A tryptophan on one helix of the target, an ESAT-6-like protein from Nocardiaceae, sets its broad indole ring in the middle of a long, mostly nonpolar surface. A helical minibinder of 65 residues is modelled against this surface. All structures here, and every stated effect on binding, come from prediction and not from experiments at the bench.

Target sequence: MGGELQVEVDRLREASRFAADRATAIRTELKKLDDTIGKELLVDGWQGRAASAYDESWLEWKHGAETIIAALEESSVNLAETATRYESRDSTNRDAISGLTGLDLP

Starting binder: SKKLLRAMLSILREIVEAVGGPGVEEAEVDEAEERLDEIEDGDDEAVEALLPAYNSILRRIARRL

In silico complex, binder last:
Amino acid sequence: MGGELQVEVDRLREASRFAADRATAIRTELKKLDDTIGKELLVDGWQGRAASAYDESWLEWKHGAETIIAALEESSVNLAETATRYESRDSTNRDAISGLTGLDLP
Amino acid sequence: SKKLLRAMLSILREIVEAVGGPGVEEAEVDEAEERLDEIEDGDDEAVEALLPAYNSILRRIARRL
Repeated sequence: MGGELQVEVDRLREASRFAADRATAIRTELKKLDDTIGKELLVDGWQGRAASAYDESWLEWKHGAETIIAALEESSVNLAETATRYESRDSTNRDAISGLTGLDLP
Repeated sequence: SKKLLRAMLSILREIVEAVGGPGVEEAEVDEAEERLDEIEDGDDEAVEALLPAYNSILRRIARRL
């Protein structure tokens, strides 16, 4: 009975950690690339007609990548919160629902 | 520069792998890598033509999330 809930909680936490680890790895690589492009624009820059068009496409690409990284981070948080909710629901059921009757709501 | 485009493509592949889903985006990244391999360094026109494909893949992924 509790084993099936614990398996689900474990899967949620594993997925949460996977998403967080991937987001961190991708963000690190994106930062390295962003720093590299910044140095080339400052020192050498992109030469010729393509420089301005490349700059706009790069900014669009970077924004899209940042949006996806943020979504991965949000998924990680949501998965961890869902796992915690499952654990809390199980704990609350065992302890009876009694601790909230005397509290002011936030 | 082809090196910068390859670095961008590498990150794009990591994104595709992390997000998962249908293999269409993975195939598109593979195709983009083939196109990149064919581009001669300094061919500004070819470099500009490849960037919309990168952005198209990213945009599709972002819409699904």

That tryptophan is the target's W61. In the starting model, the binder's first helix lays L4, M8, I11 and I15 along the target from I37 and W46, past L33 and W61, to I26 and I68. Its third helix meets W61 with Y54, N55 and L58, while binder R59 pairs with target E60. Mutations always refer to the binder, and each mutant is compared with the baseline, the best design up to that point.

The mutant I11->V with A62->F scores far below the starting design. The model cannot place it on the target with confidence. I11 lies against the target's E29, L30, L33 and W61, whereas A62 only grazes target I68. Valine may leave a gap, or phenylalanine may crowd the interface, but the effects cannot be separated.

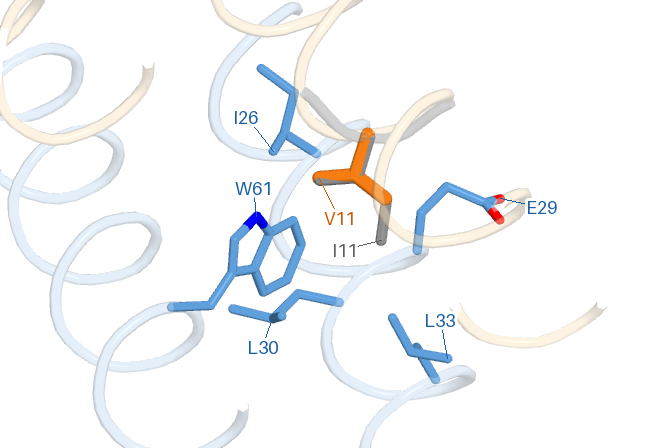
I11->V laid onto the earlier design's pose near target L30, L33 and W61, with the old side chain gray, the new one orange and target residues blue. Each close-up shows one of several predicted models, with close polar atoms joined by dashes; the text follows the consensus of the predictions, so the two can differ.

L4->I with L12->E outperforms the starting design in silico. Residue 4 keeps target I37 and trades W46 for E40. Where L12 hardly reaches target W61, the glutamate rests against the ring and hydrogen bonds to it. Binder A18 also gains target L72, although the third helix loses some packing on the target's Y54 and W61. Either mutation could be responsible, and both enter the baseline.

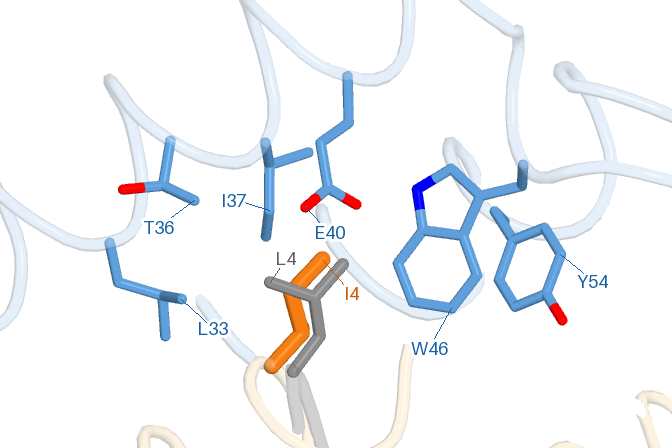
L4->I beside target I37, E40 and W46.

Combining I4->K, A62->Y and L65->S is disfavored by the calculation. The lysine keeps the isoleucine's contacts and adds a salt bridge to target E40, and the tyrosine covers target T67 and I68. Serine, however, gives up the leucine's hold on target I68 and A71. That loss may outweigh the additions, though no mutation is tested alone.

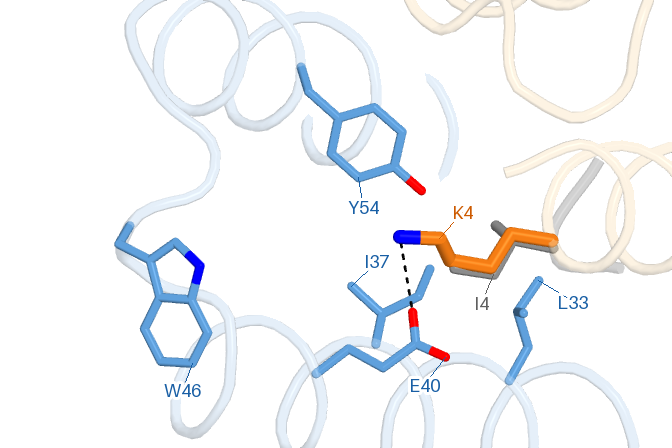
I4->K near target I37 and E40.

On its own, I11->L comes out behind in the prediction. Leucine retains the target's E29, L30 and W61 but touches I26 instead of L33. Since the two side chains are isomers, shape is the likely cause: isoleucine branches closer to the backbone and seems to fit this spot better.

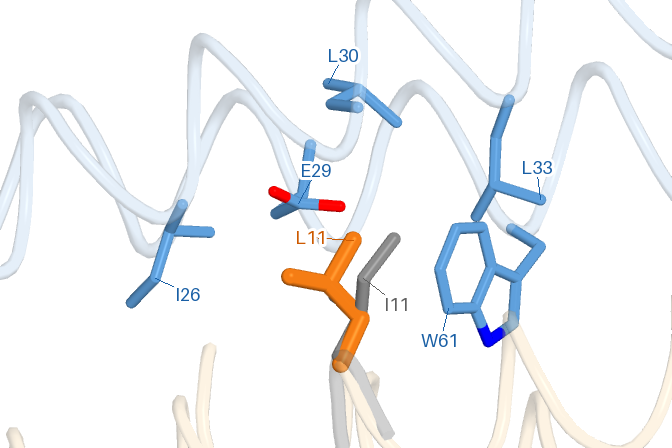
I11->L among target I26, E29, L30, L33 and W61.

I15->T underperforms the baseline in silico. Threonine still meets the target's I26 and I68 but no longer reaches A65. It is shorter than isoleucine and brings a hydroxyl into nonpolar surroundings, which probably costs more than binder L51 recovers by returning to target Y54.

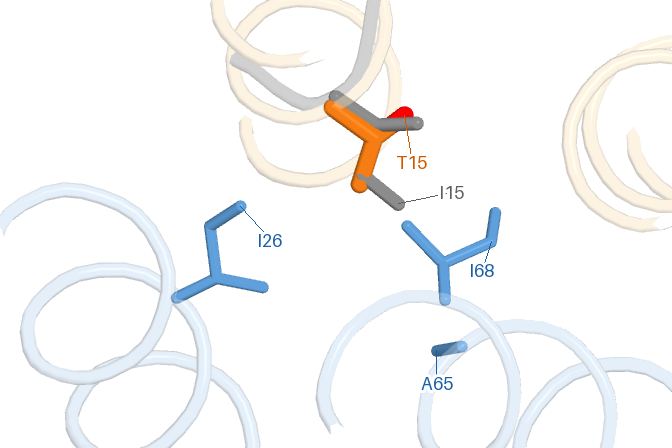
I15->T with target I26, A65 and I68.

The calculation strongly disfavors L58->R. Leucine sits on the target's W61, A65 and I68, whereas the arginine lies on A71 and L72, with the whole binder in a different pose. A long, charged side chain is presumably too costly to bury in the leucine's place.

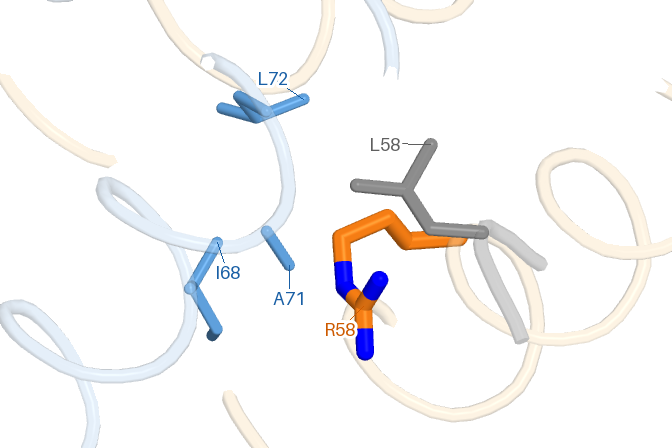
L58->R near target I68, A71 and L72, with the old binder laid onto the new pose.

I4->R together with M8->F comes out far behind in the prediction. No reliable binding arrangement emerges. In the baseline, I4 touches the target's I37 and E40, and M8 fits against L33 and W61. A rigid ring may not go where flexible methionine does, but the arginine could also be at fault.

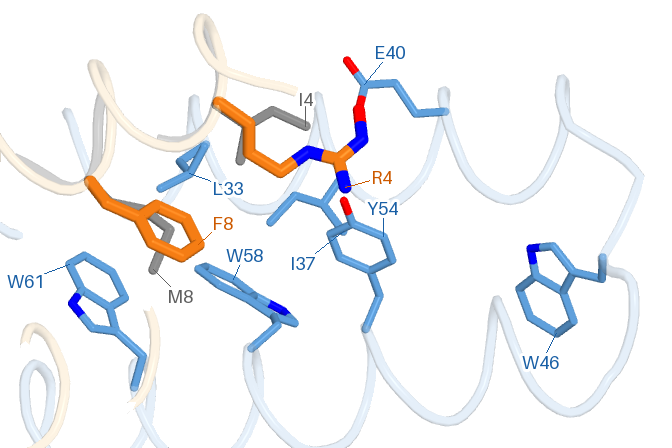
I4->R and M8->F near target L33, I37, E40 and W61.

With E12->F, the design scores far below the baseline. Phenylalanine still touches target W61 but cannot accept the glutamate's hydrogen bond. Other contacts disappear too: binder M8 leaves target L33, I15 leaves A65, and L58 leaves I68. This spread of losses suggests that the bulky ring pushes the core of the interface out of place.

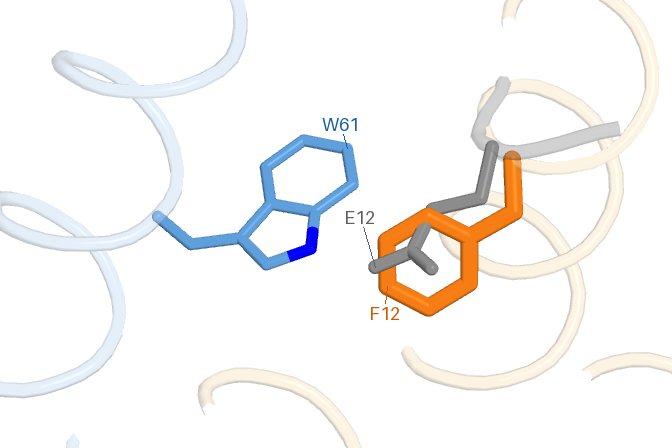
E12->F against target W61.

E17->Y with R59->Q scores about level with the baseline. The tyrosine settles on the target's F18 and R22, where the glutamate only brushes F18. The glutamine gives up the arginine's salt bridge to target E60. A gain and a loss may cancel, or neither may matter much, and the pair is not kept.

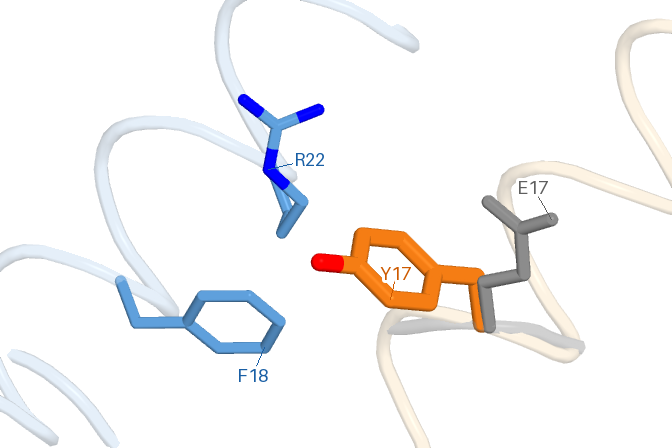
E17->Y beside target F18 and R22.

L58->H is disfavored by the calculation. Histidine keeps the leucine's neighbors, adds target G64, and hydrogen bonds to target W61 and to the backbone at W61 and A65. Meanwhile, binder E12 stops packing on W61. The new bonds may not repay the cost of stripping water from a polar ring.

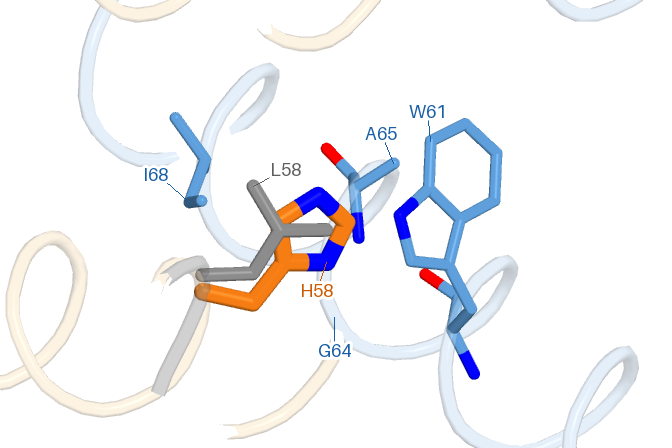
L58->H among target W61, G64, A65 and I68.

Next, E12->V comes out ahead in the prediction. Valine packs on target W61 without a hydrogen bond, and binder Y54 regains that ring, although A18 slips off target L72. The glutamate's bond is thus dispensable, and the phenylalanine's poor showing more likely reflects bulk. A compact nonpolar group seems to suit the position, and V12 joins the baseline.

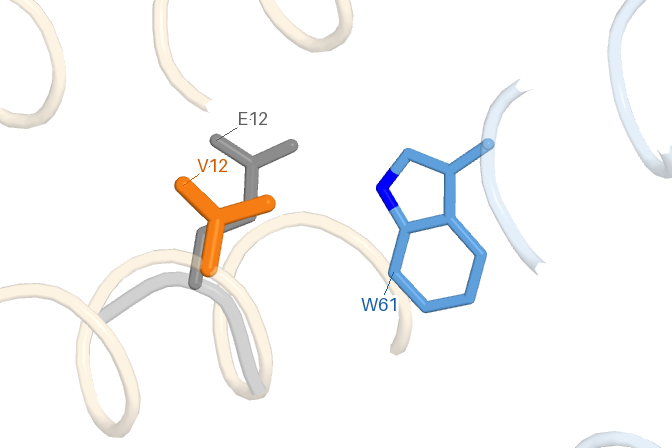
E12->V against target W61.

Y54->M makes no appreciable difference in silico. Methionine rests on target W61 as the binder's tyrosine does, and binder N55 gains a hydrogen bond to the backbone of target S57. An aromatic ring appears unnecessary here, but with nothing gained the baseline keeps its tyrosine.

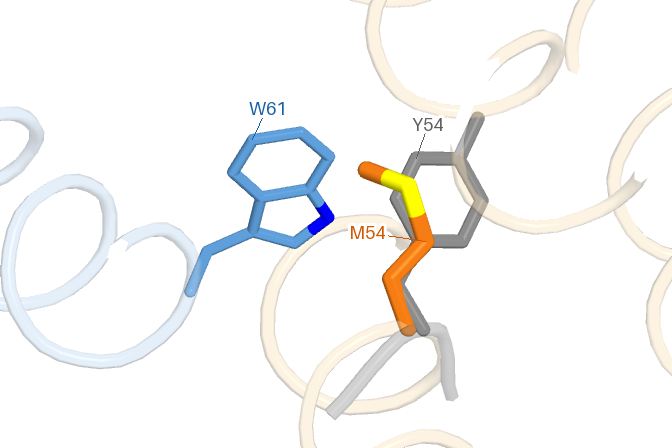
Binder Y54->M next to target W61.

The mutant carrying V12->E and N55->R underperforms in silico. The glutamate restores its hydrogen bond to target W61, while binder Y54 again loses that ring. The arginine keeps the asparagine's packing, hydrogen bonds to target S57 and forms a salt bridge with target E60, but binder R59 loses its own bridge there. Undoing the valine could explain the decline, so the arginine's share is unclear.

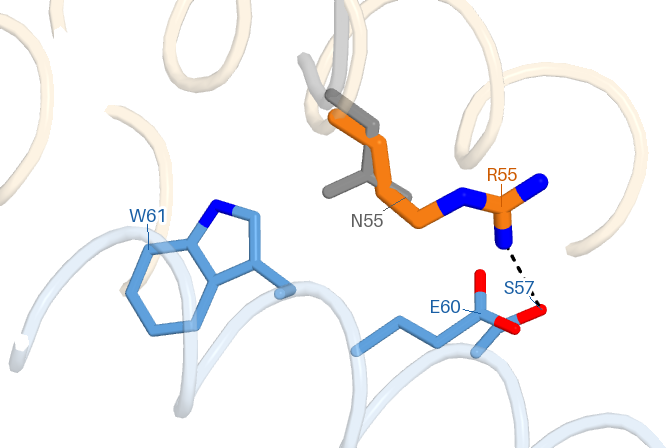
N55->R near target S57, E60 and W61.

E48->Q with L58->M is neither favored nor disfavored by the calculation. Residue 48 goes from no lasting contact to skimming the target's A50 and Y54. Methionine holds the leucine's contacts with target W61, A65 and I68 and adds G64, so another flexible nonpolar side chain seems acceptable. The baseline stays as it is.

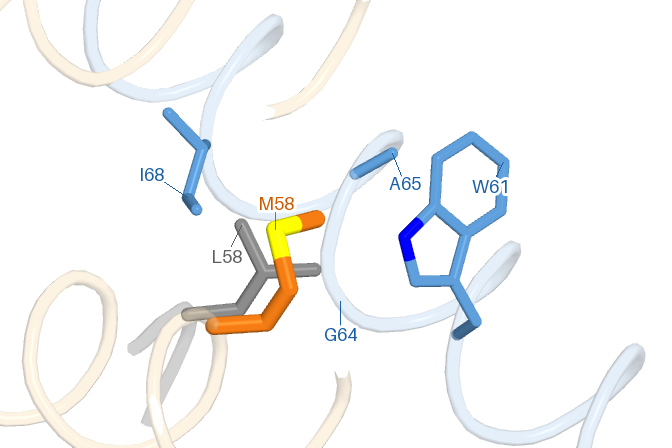
L58->M among target W61, G64, A65 and I68.

Together, M8->V, N55->E and L58->F score far below the baseline. The model finds no convincing placement for the binder. All the replaced residues touch target W61. Valine shortens the reach of residue 8, glutamate puts a negative charge near target E60, and phenylalanine adds bulk, so any of them could contribute.

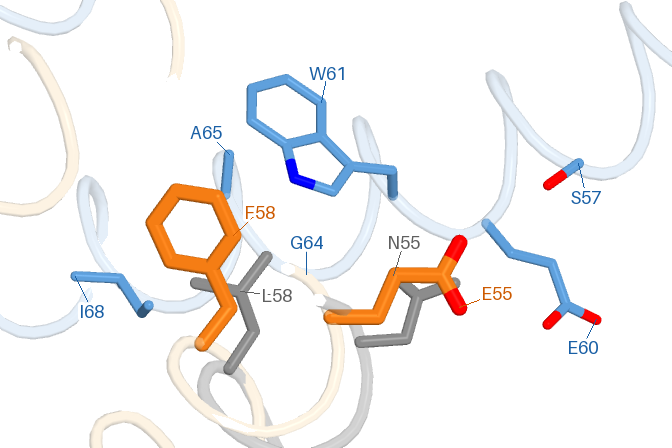
L58->F and N55->E near target E60, W61 and I68.

Pairing N55->R with L58->M underperforms by a wide margin in silico. The arginine again bonds to the target's S57 and E60, but it loses W61, as does binder Y54, and the methionine misses target I68. Because L58->M is tolerated alongside E48->Q, suspicion falls on the arginine or on this particular combination.

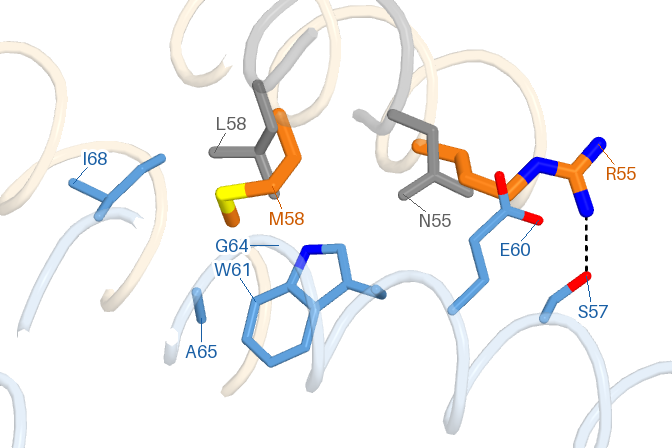
L58->M and N55->R near target S57, E60, W61 and I68.

The mutant with I4->P, A62->V and L65->R outperforms the baseline in silico. Proline, often tolerated in the first turn of a helix, keeps target I37 and adds W46. Valine packs on the target's T67 and I68, where alanine scarcely reaches I68, and the arginine keeps A71 while releasing I68. Binder N55 also gains a hydrogen bond to the backbone of target S57. The credit cannot be divided, and all three mutations are carried forward.

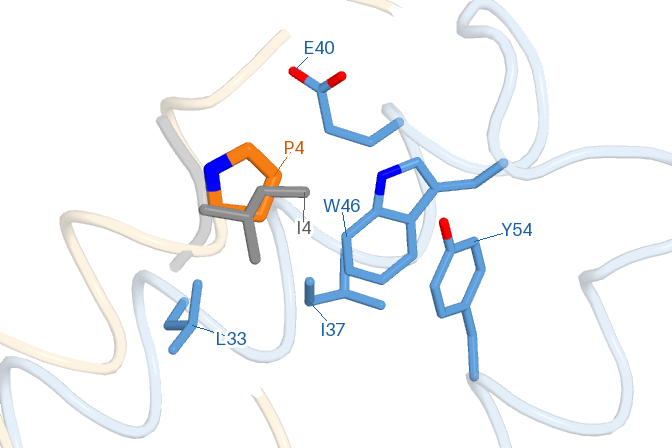
I4->P beside target I37 and W46.

P4->I with E48->Q comes out behind in the prediction. Isoleucine keeps the target's I37 and W46 and adds E40, while residue 48 remains marginal, brushing target A53 instead of A50. The contacts do not explain the drop. The earlier neutral result involving E48->Q hints that the proline matters, without proving it.

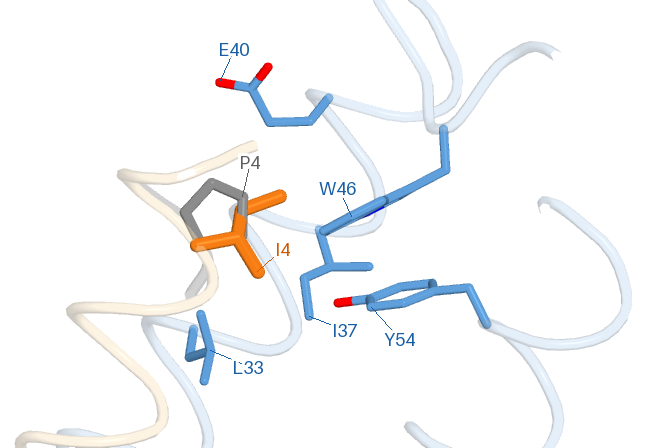
P4->I near target I37, E40 and W46.

The best design overall is therefore the baseline with P4, V12, V62 and R65. It scores far above the starting design, and its interface is predicted with confidence.

Final binder: SKKPLRAMLSIVREIVEAVGGPGVEEAEVDEAEERLDEIEDGDDEAVEALLPAYNSILRRIVRRR

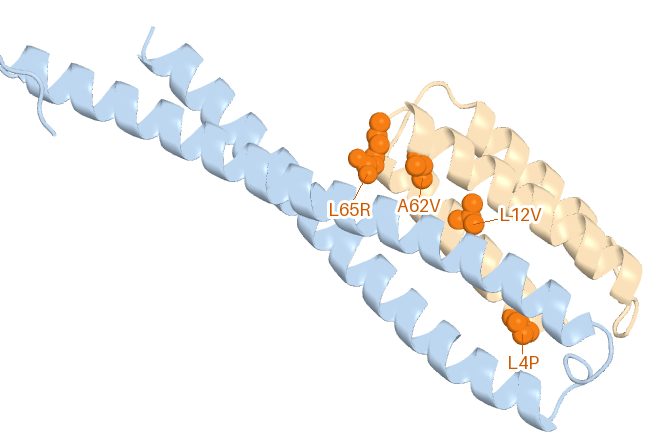
The whole final complex, with the target pale blue, the binder pale orange and the side chains that differ from the start as orange spheres.

Against this target, the predictions favor a close, largely nonpolar fit around W61, supplied by binder M8, I11, V12, Y54, N55 and L58. Position 11 prefers isoleucine to leucine, and position 15 prefers isoleucine to threonine between the target's I26 and I68. Position 12 does best with compact valine. Position 58 wants leucine or perhaps methionine, and position 54 accepts tyrosine or methionine. M8 and N55 are worth keeping, as every mutant replacing either falls behind, though always with other mutations present. At the ends of the interface, the favored combination is proline at 4 by target I37 and W46, valine at 62 by T67 and I68, and arginine at 65 by A71.

The predictions argue against a bulky ring at 12, a polar side chain at 15, and a polar or charged one at 58. They also caution against trading nonpolar packing for extra hydrogen bonds or salt bridges, since several mutants gain such bonds and still score below the baseline.